# Side-chain changes in a minibinder against an MbcA/ParS/Xre antitoxin

The target was an MbcA/ParS/Xre antitoxin family protein from Marinobacter.

Target sequence: MARQNQTAIQSVPTADDSQIHTAIPVVLNILDKWQCTEEEKRALLGQLPRSSFYRLQKTPQSVRVTVDLADRLAYLLNIHAGLRLILSDPESVYGWVRRPNDHVWFRGRSAMEIMASGRMEDLIDVFRHIDAARGGWW

Starting binder: SFEDEDEDEDEDEEEREWQKEFLIELLLAQILRFGYRRRSRRERRQAIRTLRAIIRELRENFDDEAAREIADELERIVDELERAI

Backbone model:
């Protein structure tokens, strides 16, 4: 009986929590390099209350990992990784998100202006735009 | 001199840090990319081999304690992913 419960428990997000906790400081460093304000960081992470954001910075291992937070961290990390695969220098990689973009989908806005709405679909749309530019390479 | 090797020490260290950060970011991005969970068992095994190769590259090119600690953590995560296959 106990071994059946182990299998079901192994498929639950506990393993994902360890991955997400490891990713938090890495993503926060990326957001610093994007020169995000605290307000922008909180918006990108799901409109986090200030106290939740400080916990995420100071003790990431204590953060309860929601599906929304996990997805946002994953998209932010994959946006950045995609930029590193497309662009060759740090200035271009970290500056891209703030550069106004004349592409028809952006209409002169920067990716950061779009993502700072705090809406998940805006993160997904920016990721898809970058992923399409890579040609879908993995 | 036109050879800036001695004067470029800080630039070489910055480039090495840039590459170290990239390997870590790429590892995590691939672990968290949802494609792994949607793949066949064979594709997941191939992804595991790729992740381990990246961890090896991180360890071979960077020997500071922070890099070793992160590589150990990432390898532990990859071990758990492999056991779940």

All structures and binding effects described here are computed, and experiments would be needed to confirm them.

## Helix 1 and the adjoining loop

The first variant was Phe22Leu, in binder helix 1, where the phenyl ring packed against target Arg84 and Leu85. Its predicted affinity trailed that of the starting design. Leucine still touched Arg84 but not Leu85. Binder Leu26 picked up Leu85 and Glu25 gained target Leu77, but these contacts apparently did not make up for the ring.

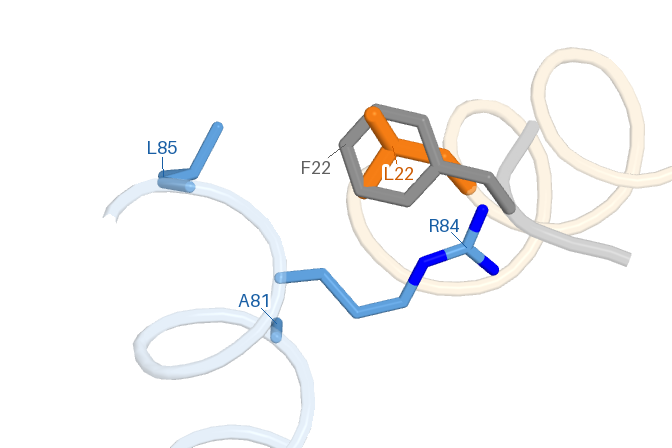
Phe22Leu beside target Ala81, Arg84 and Leu85, with the old side chain gray, the new one orange and target residues blue. Only one of the repeated predictions is pictured each time, with dashes for its possible hydrogen bonds; the text counts only contacts that most of the models share.

Tyr36Asn replaced a binder loop residue that had no steady target contact. The computed outcome was a gain in binding, and the change was carried forward. Asparagine made no steady contact either, although binder Trp18 gained a hydrogen bond to target Tyr94. Any benefit was probably indirect, perhaps because asparagine accommodates turn conformations well.

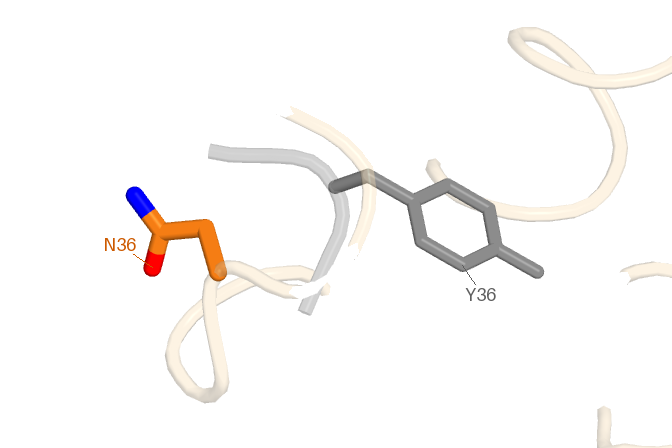
Tyr36Asn, with the old binder laid onto the new pose and no target residue near enough to draw.

## Contacts along helices 1 and 3

Ile77His altered a binder helix 3 residue that packed against target Gln19. Introduced into this binder, it was a predicted improvement and joined Asn36 in the running best. Histidine lay against target Ser18, Gln19 and Thr22 and hydrogen-bonded to Thr22. A ring able to both pack and hydrogen-bond likely suited this polar patch better than a hydrocarbon did.

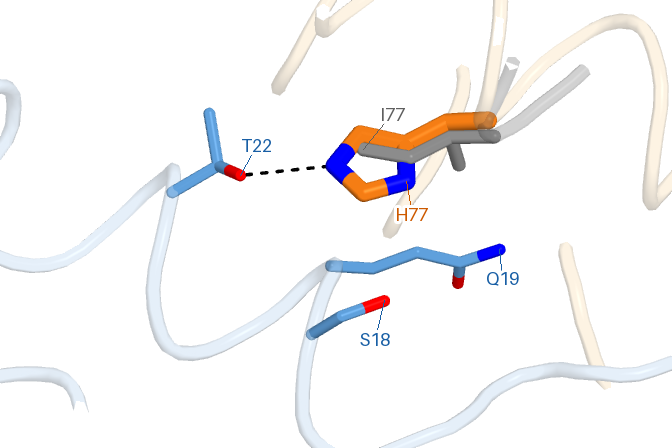
Ile77His with target Ser18, Gln19 and Thr22.

Arg33Gln removed a charge from binder helix 1. In the running best, the arginine formed a salt bridge with target Asp131 but also lay near the positive Arg134. In silico, the change left affinity about the same, and it was not kept. Glutamine packed against target Ala74. Losing an attraction and a repulsion together may have had little net effect.

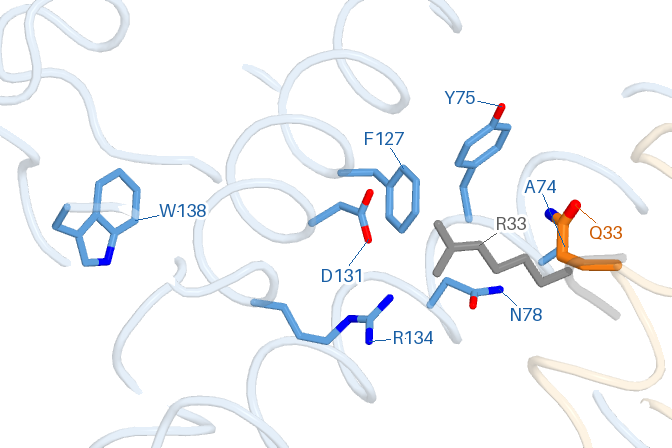
Arg33Gln near target Ala74, Asn78, Asp131 and Arg134.

Glu21Ile replaced the helix 1 glutamate that paired with target Lys33. Compared with the running best, it produced looser modelled binding. Isoleucine only grazed target Arg84, and binder Trp18 lost its packing on Ser88 and Asp89 and its hydrogen bond to Tyr94. The salt bridge may have helped hold this stretch of helix in place.

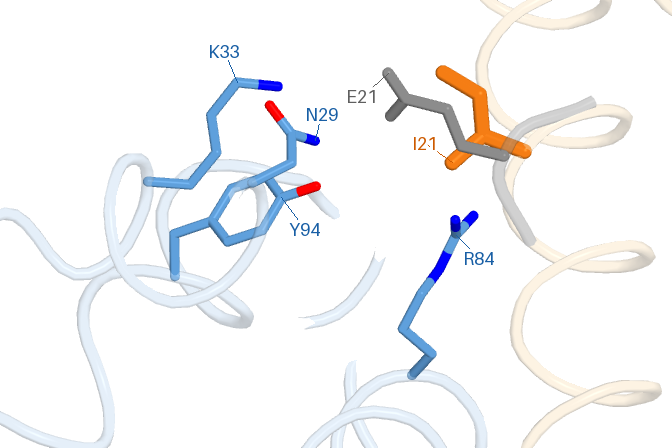
Glu21Ile among target Asn29, Lys33, Arg84 and Tyr94.

His77Leu exchanged the binder histidine that contacted target Ser18, Gln19 and Thr22. The affinity predicted for this variant fell far below that of the running best. Leucine touched only Gln19, and binder Leu28 lost contact with target Ala23. Like the original isoleucine, leucine could not hydrogen-bond to Thr22, which supported the inference that this site preferred a polar ring.

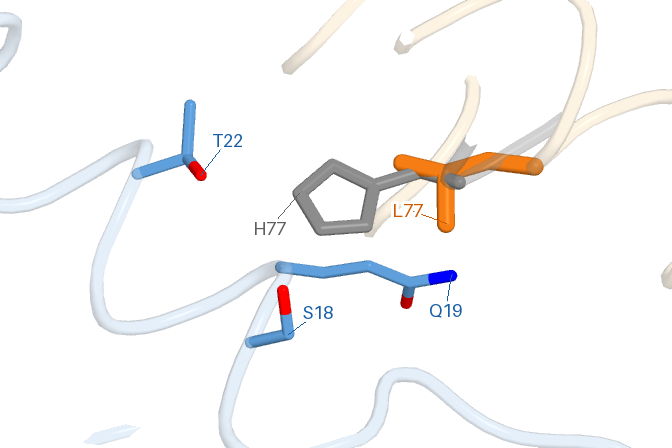
His77Leu with target Ser18, Gln19 and Thr22.

## The interface and its margins

Arg37Phe changed a binder loop residue with no lasting hold on the target. The computed outcome was no real change in binding, so arginine stayed. The ring found no steady partner, and new packing between binder Arg39 and target Trp138 brought no evident benefit.

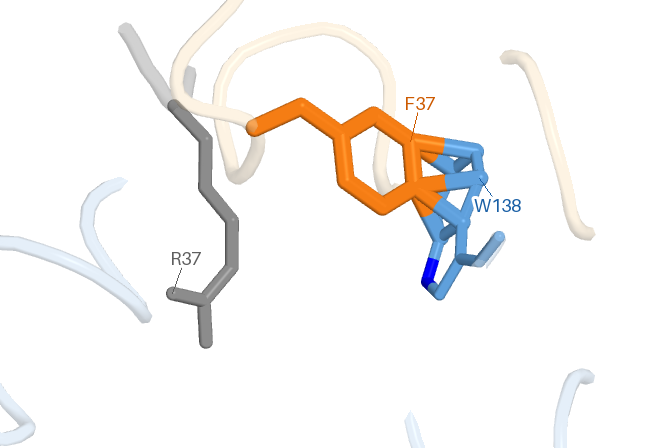
Arg37Phe near target Trp138, with the old binder laid onto the new pose.

Phe22Leu was tried again, now alongside Asn36 and His77, with the binder phenylalanine still resting on target Arg84 and Leu85. It was a predicted setback for binding. Leucine again missed Leu85, and binder Trp18 lost its Ser88 contact and its hydrogen bond to Tyr94. The agreement between the two backgrounds suggested that the larger, flat ring fitted this surface better.

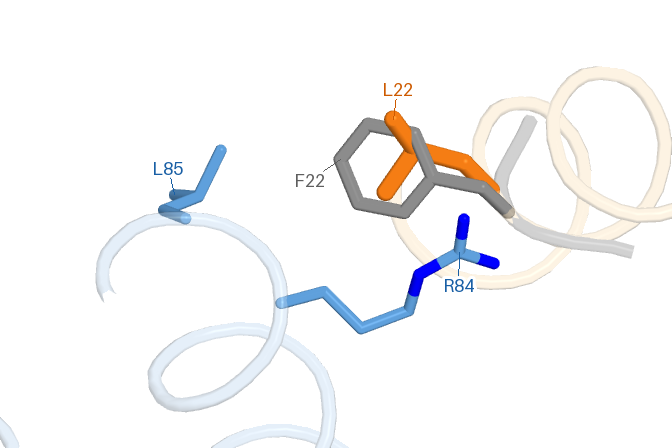
Phe22Leu against target Arg84 and Leu85.

Glu80Asp shortened a binder helix 3 side chain that lay near the similarly charged target Asp16. In silico, affinity was essentially unaltered, and glutamate was retained. Aspartate brushed target Ala15 and Gln19, while binder Asn36 gained a hydrogen bond to target Asp71. The repulsion from Asp16 may have been too weak to matter.

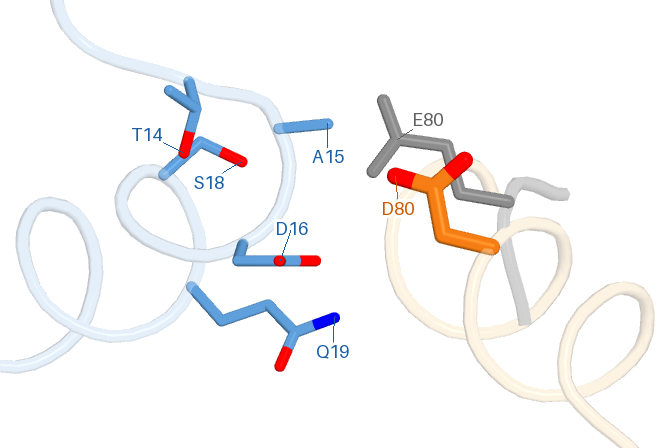
Glu80Asp near target Ala15, Asp16 and Gln19.

Arg33Tyr put an aromatic ring in place of the binder arginine beside target Asp131 and Arg134. Its modelled binding was equivalent to that of the running best, which was kept. Tyrosine made only glancing contact with target Asn78, so its bulk seemed to find little use.

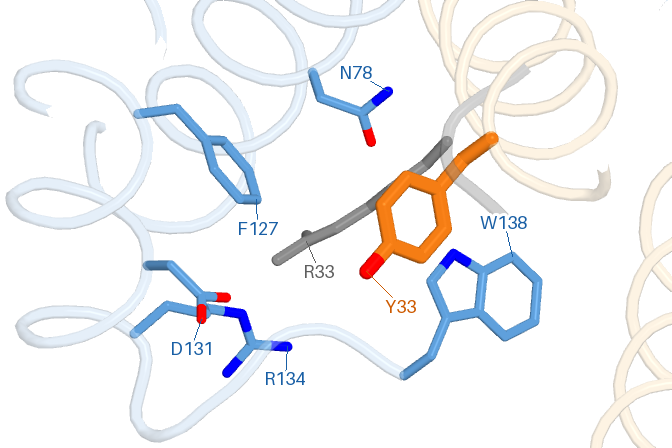
Arg33Tyr near target Asn78, Asp131, Arg134 and Trp138.

Phe34Tyr added a hydroxyl to a binder helix 1 residue that did not steadily touch the target. The predicted affinity it conferred trailed that of the running best. Tyrosine also lacked a steady partner, and the contacts did not explain the loss.

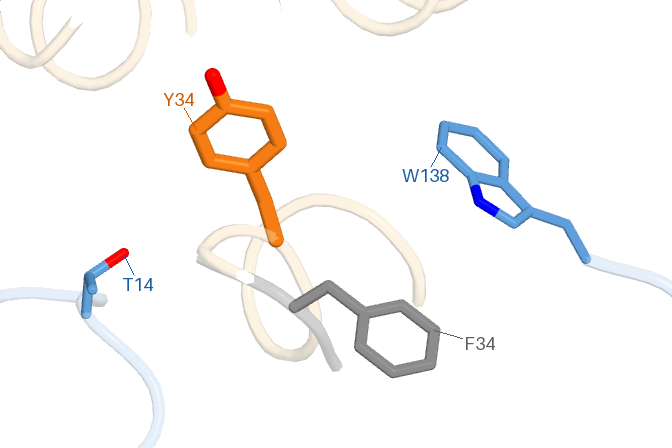
Phe34Tyr with target Thr14 and Trp138.

Arg33Ile substituted a branched hydrocarbon for the binder arginine that paired with target Asp131. The computed result was no appreciable change in binding, and it was not adopted. Isoleucine packed against target Asn78, and binder Gln30 gained a hydrogen bond to the same residue. These contacts may have roughly matched what arginine contributed.

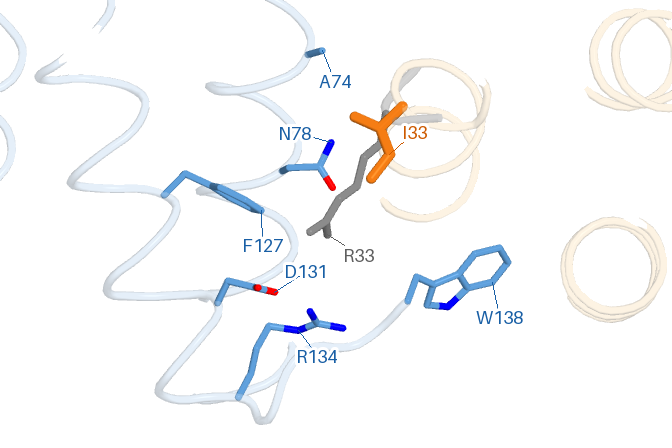
Arg33Ile near target Ala74, Asn78, Asp131 and Arg134.

Arg33Thr placed a small polar residue at the same binder position, removing the charge near target Asp131 and Arg134. It was predicted to be neutral for binding and was set aside. Threonine only skimmed target Ala74 and Asn78, suggesting that the position needed little contact at all.

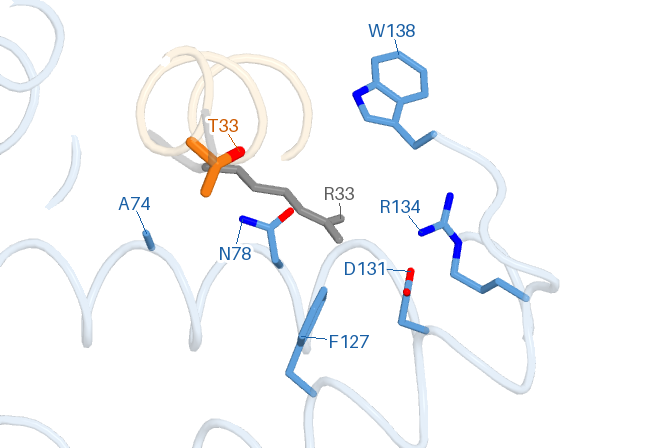
Arg33Thr near target Ala74, Asn78, Asp131 and Arg134.

Arg33Asn exchanged that arginine, with its bridge to target Asp131, for a short amide. In silico, affinity held about level, and arginine remained. Asparagine hydrogen-bonded to target Asn78, while binder Ala29 lost its backbone hydrogen bond to Asn78 and binder Trp18 lost its bond to Tyr94. The gain and losses may have offset each other.

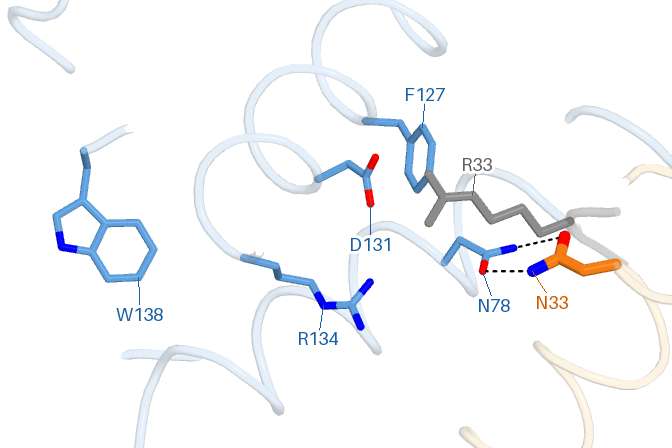
Arg33Asn near target Asn78, Asp131 and Arg134.

Ala84Val enlarged a binder helix 3 residue that had no steady target contact. Compared with the running best, it produced looser predicted binding. Valine did reach target Pro13, so an added contact was no guarantee of a gain. Its branching close to the backbone, which helices tolerate less well than alanine, may have been the cost.

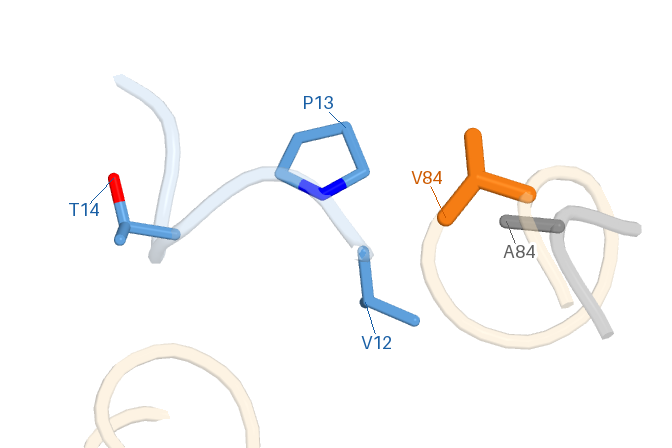
Ala84Val beside target Val12, Pro13 and Thr14.

## The helix 1 face toward target Gln19 and His80

Ile31Leu swapped isomers at a binder position that packed against target Gln19. The predicted affinity lay far below that of the running best. Leucine still packed against Gln19, so the contacts gave no explanation. The position of the branch may have mattered for the fit to the target or between the binder's own helices.

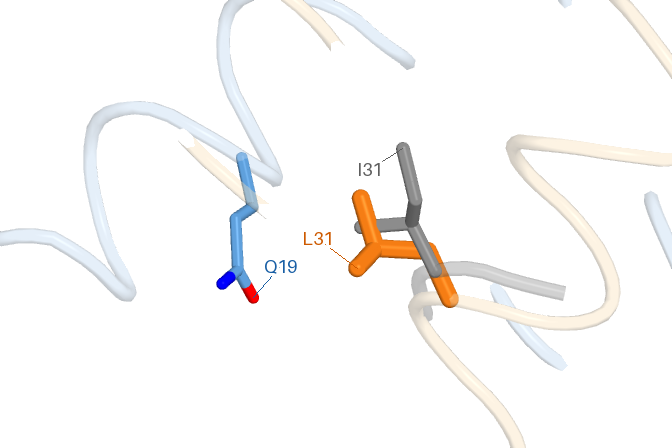
Ile31Leu against target Gln19.

Glu25Tyr replaced a binder glutamate that packed against and hydrogen-bonded to target His80 and formed a salt bridge with Arg84. The computed outcome was a large loss of binding. The variant could not be placed on the target with confidence, so its contacts were uncertain. A bulky, neutral ring would have forfeited the salt bridge and may also have crowded the site.

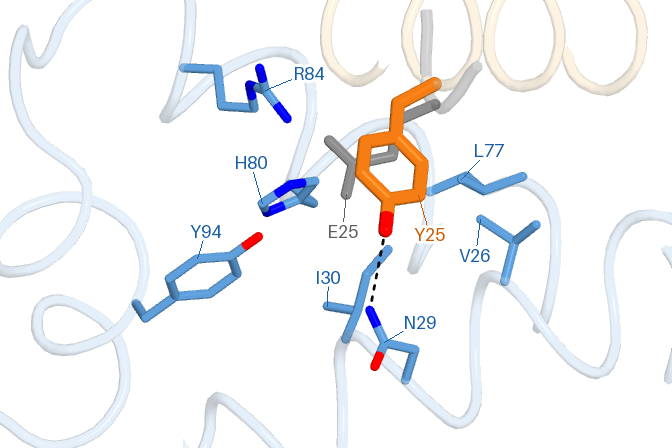
Glu25Tyr among target Leu77, His80, Arg84 and Tyr94.

## The overall best design

The best design carried Tyr36Asn + Ile77His. It was predicted to bind far better than the starting design, and its interface was modelled with confidence.

Final binder: SFEDEDEDEDEDEEEREWQKEFLIELLLAQILRFGNRRRSRRERRQAIRTLRAIIRELRENFDDEAAREIADELERHVDELERAI

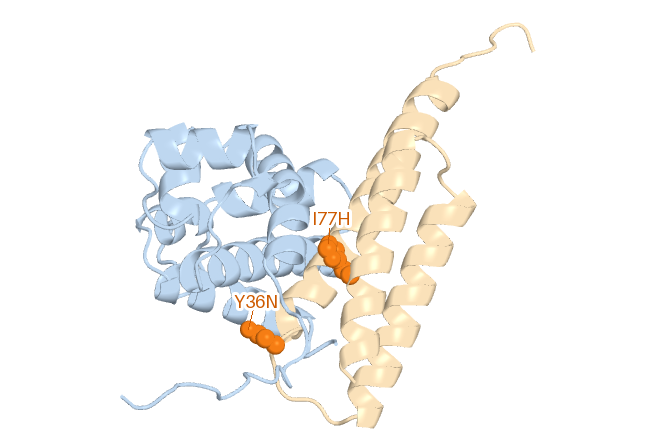
The final complex, with the target pale blue, the binder pale orange and the side chains that differ from the start as orange spheres.

## What this target wants from a binder

The predictions favored a first helix that combined close packing with well-placed acids. Binder Glu21 paired with target Lys33, and Glu25 with target His80 and Arg84. The aromatic ring of binder Phe22 covered target Arg84 and Leu85, and isoleucine was strongly preferred to leucine at binder position 31, against target Gln19. On helix 3, histidine was favored at position 77, where it could pack on the polar patch and hydrogen-bond to target Thr22. In the loop, asparagine was favored over tyrosine at position 36.

Other binder residues also carried the modelled interface, although they were never varied. Trp18 lay among target Arg84, Pro90, Val93 and Tyr94. Leu28, Ala29 and Leu32 supplied nonpolar packing across a surface including target Ile20, Val26, Ala74 and Leu77, and Glu73 hydrogen-bonded to target Thr22.

Binder position 33 accepted every replacement tried without a predicted gain, and the changes at 37 and 80 made little difference. The predictions argued against trading Glu21 or Glu25 for the bulky neutral residues tested, against leucine at binder positions 22, 31 or 77, and against enlarging Phe34 to tyrosine or Ala84 to valine.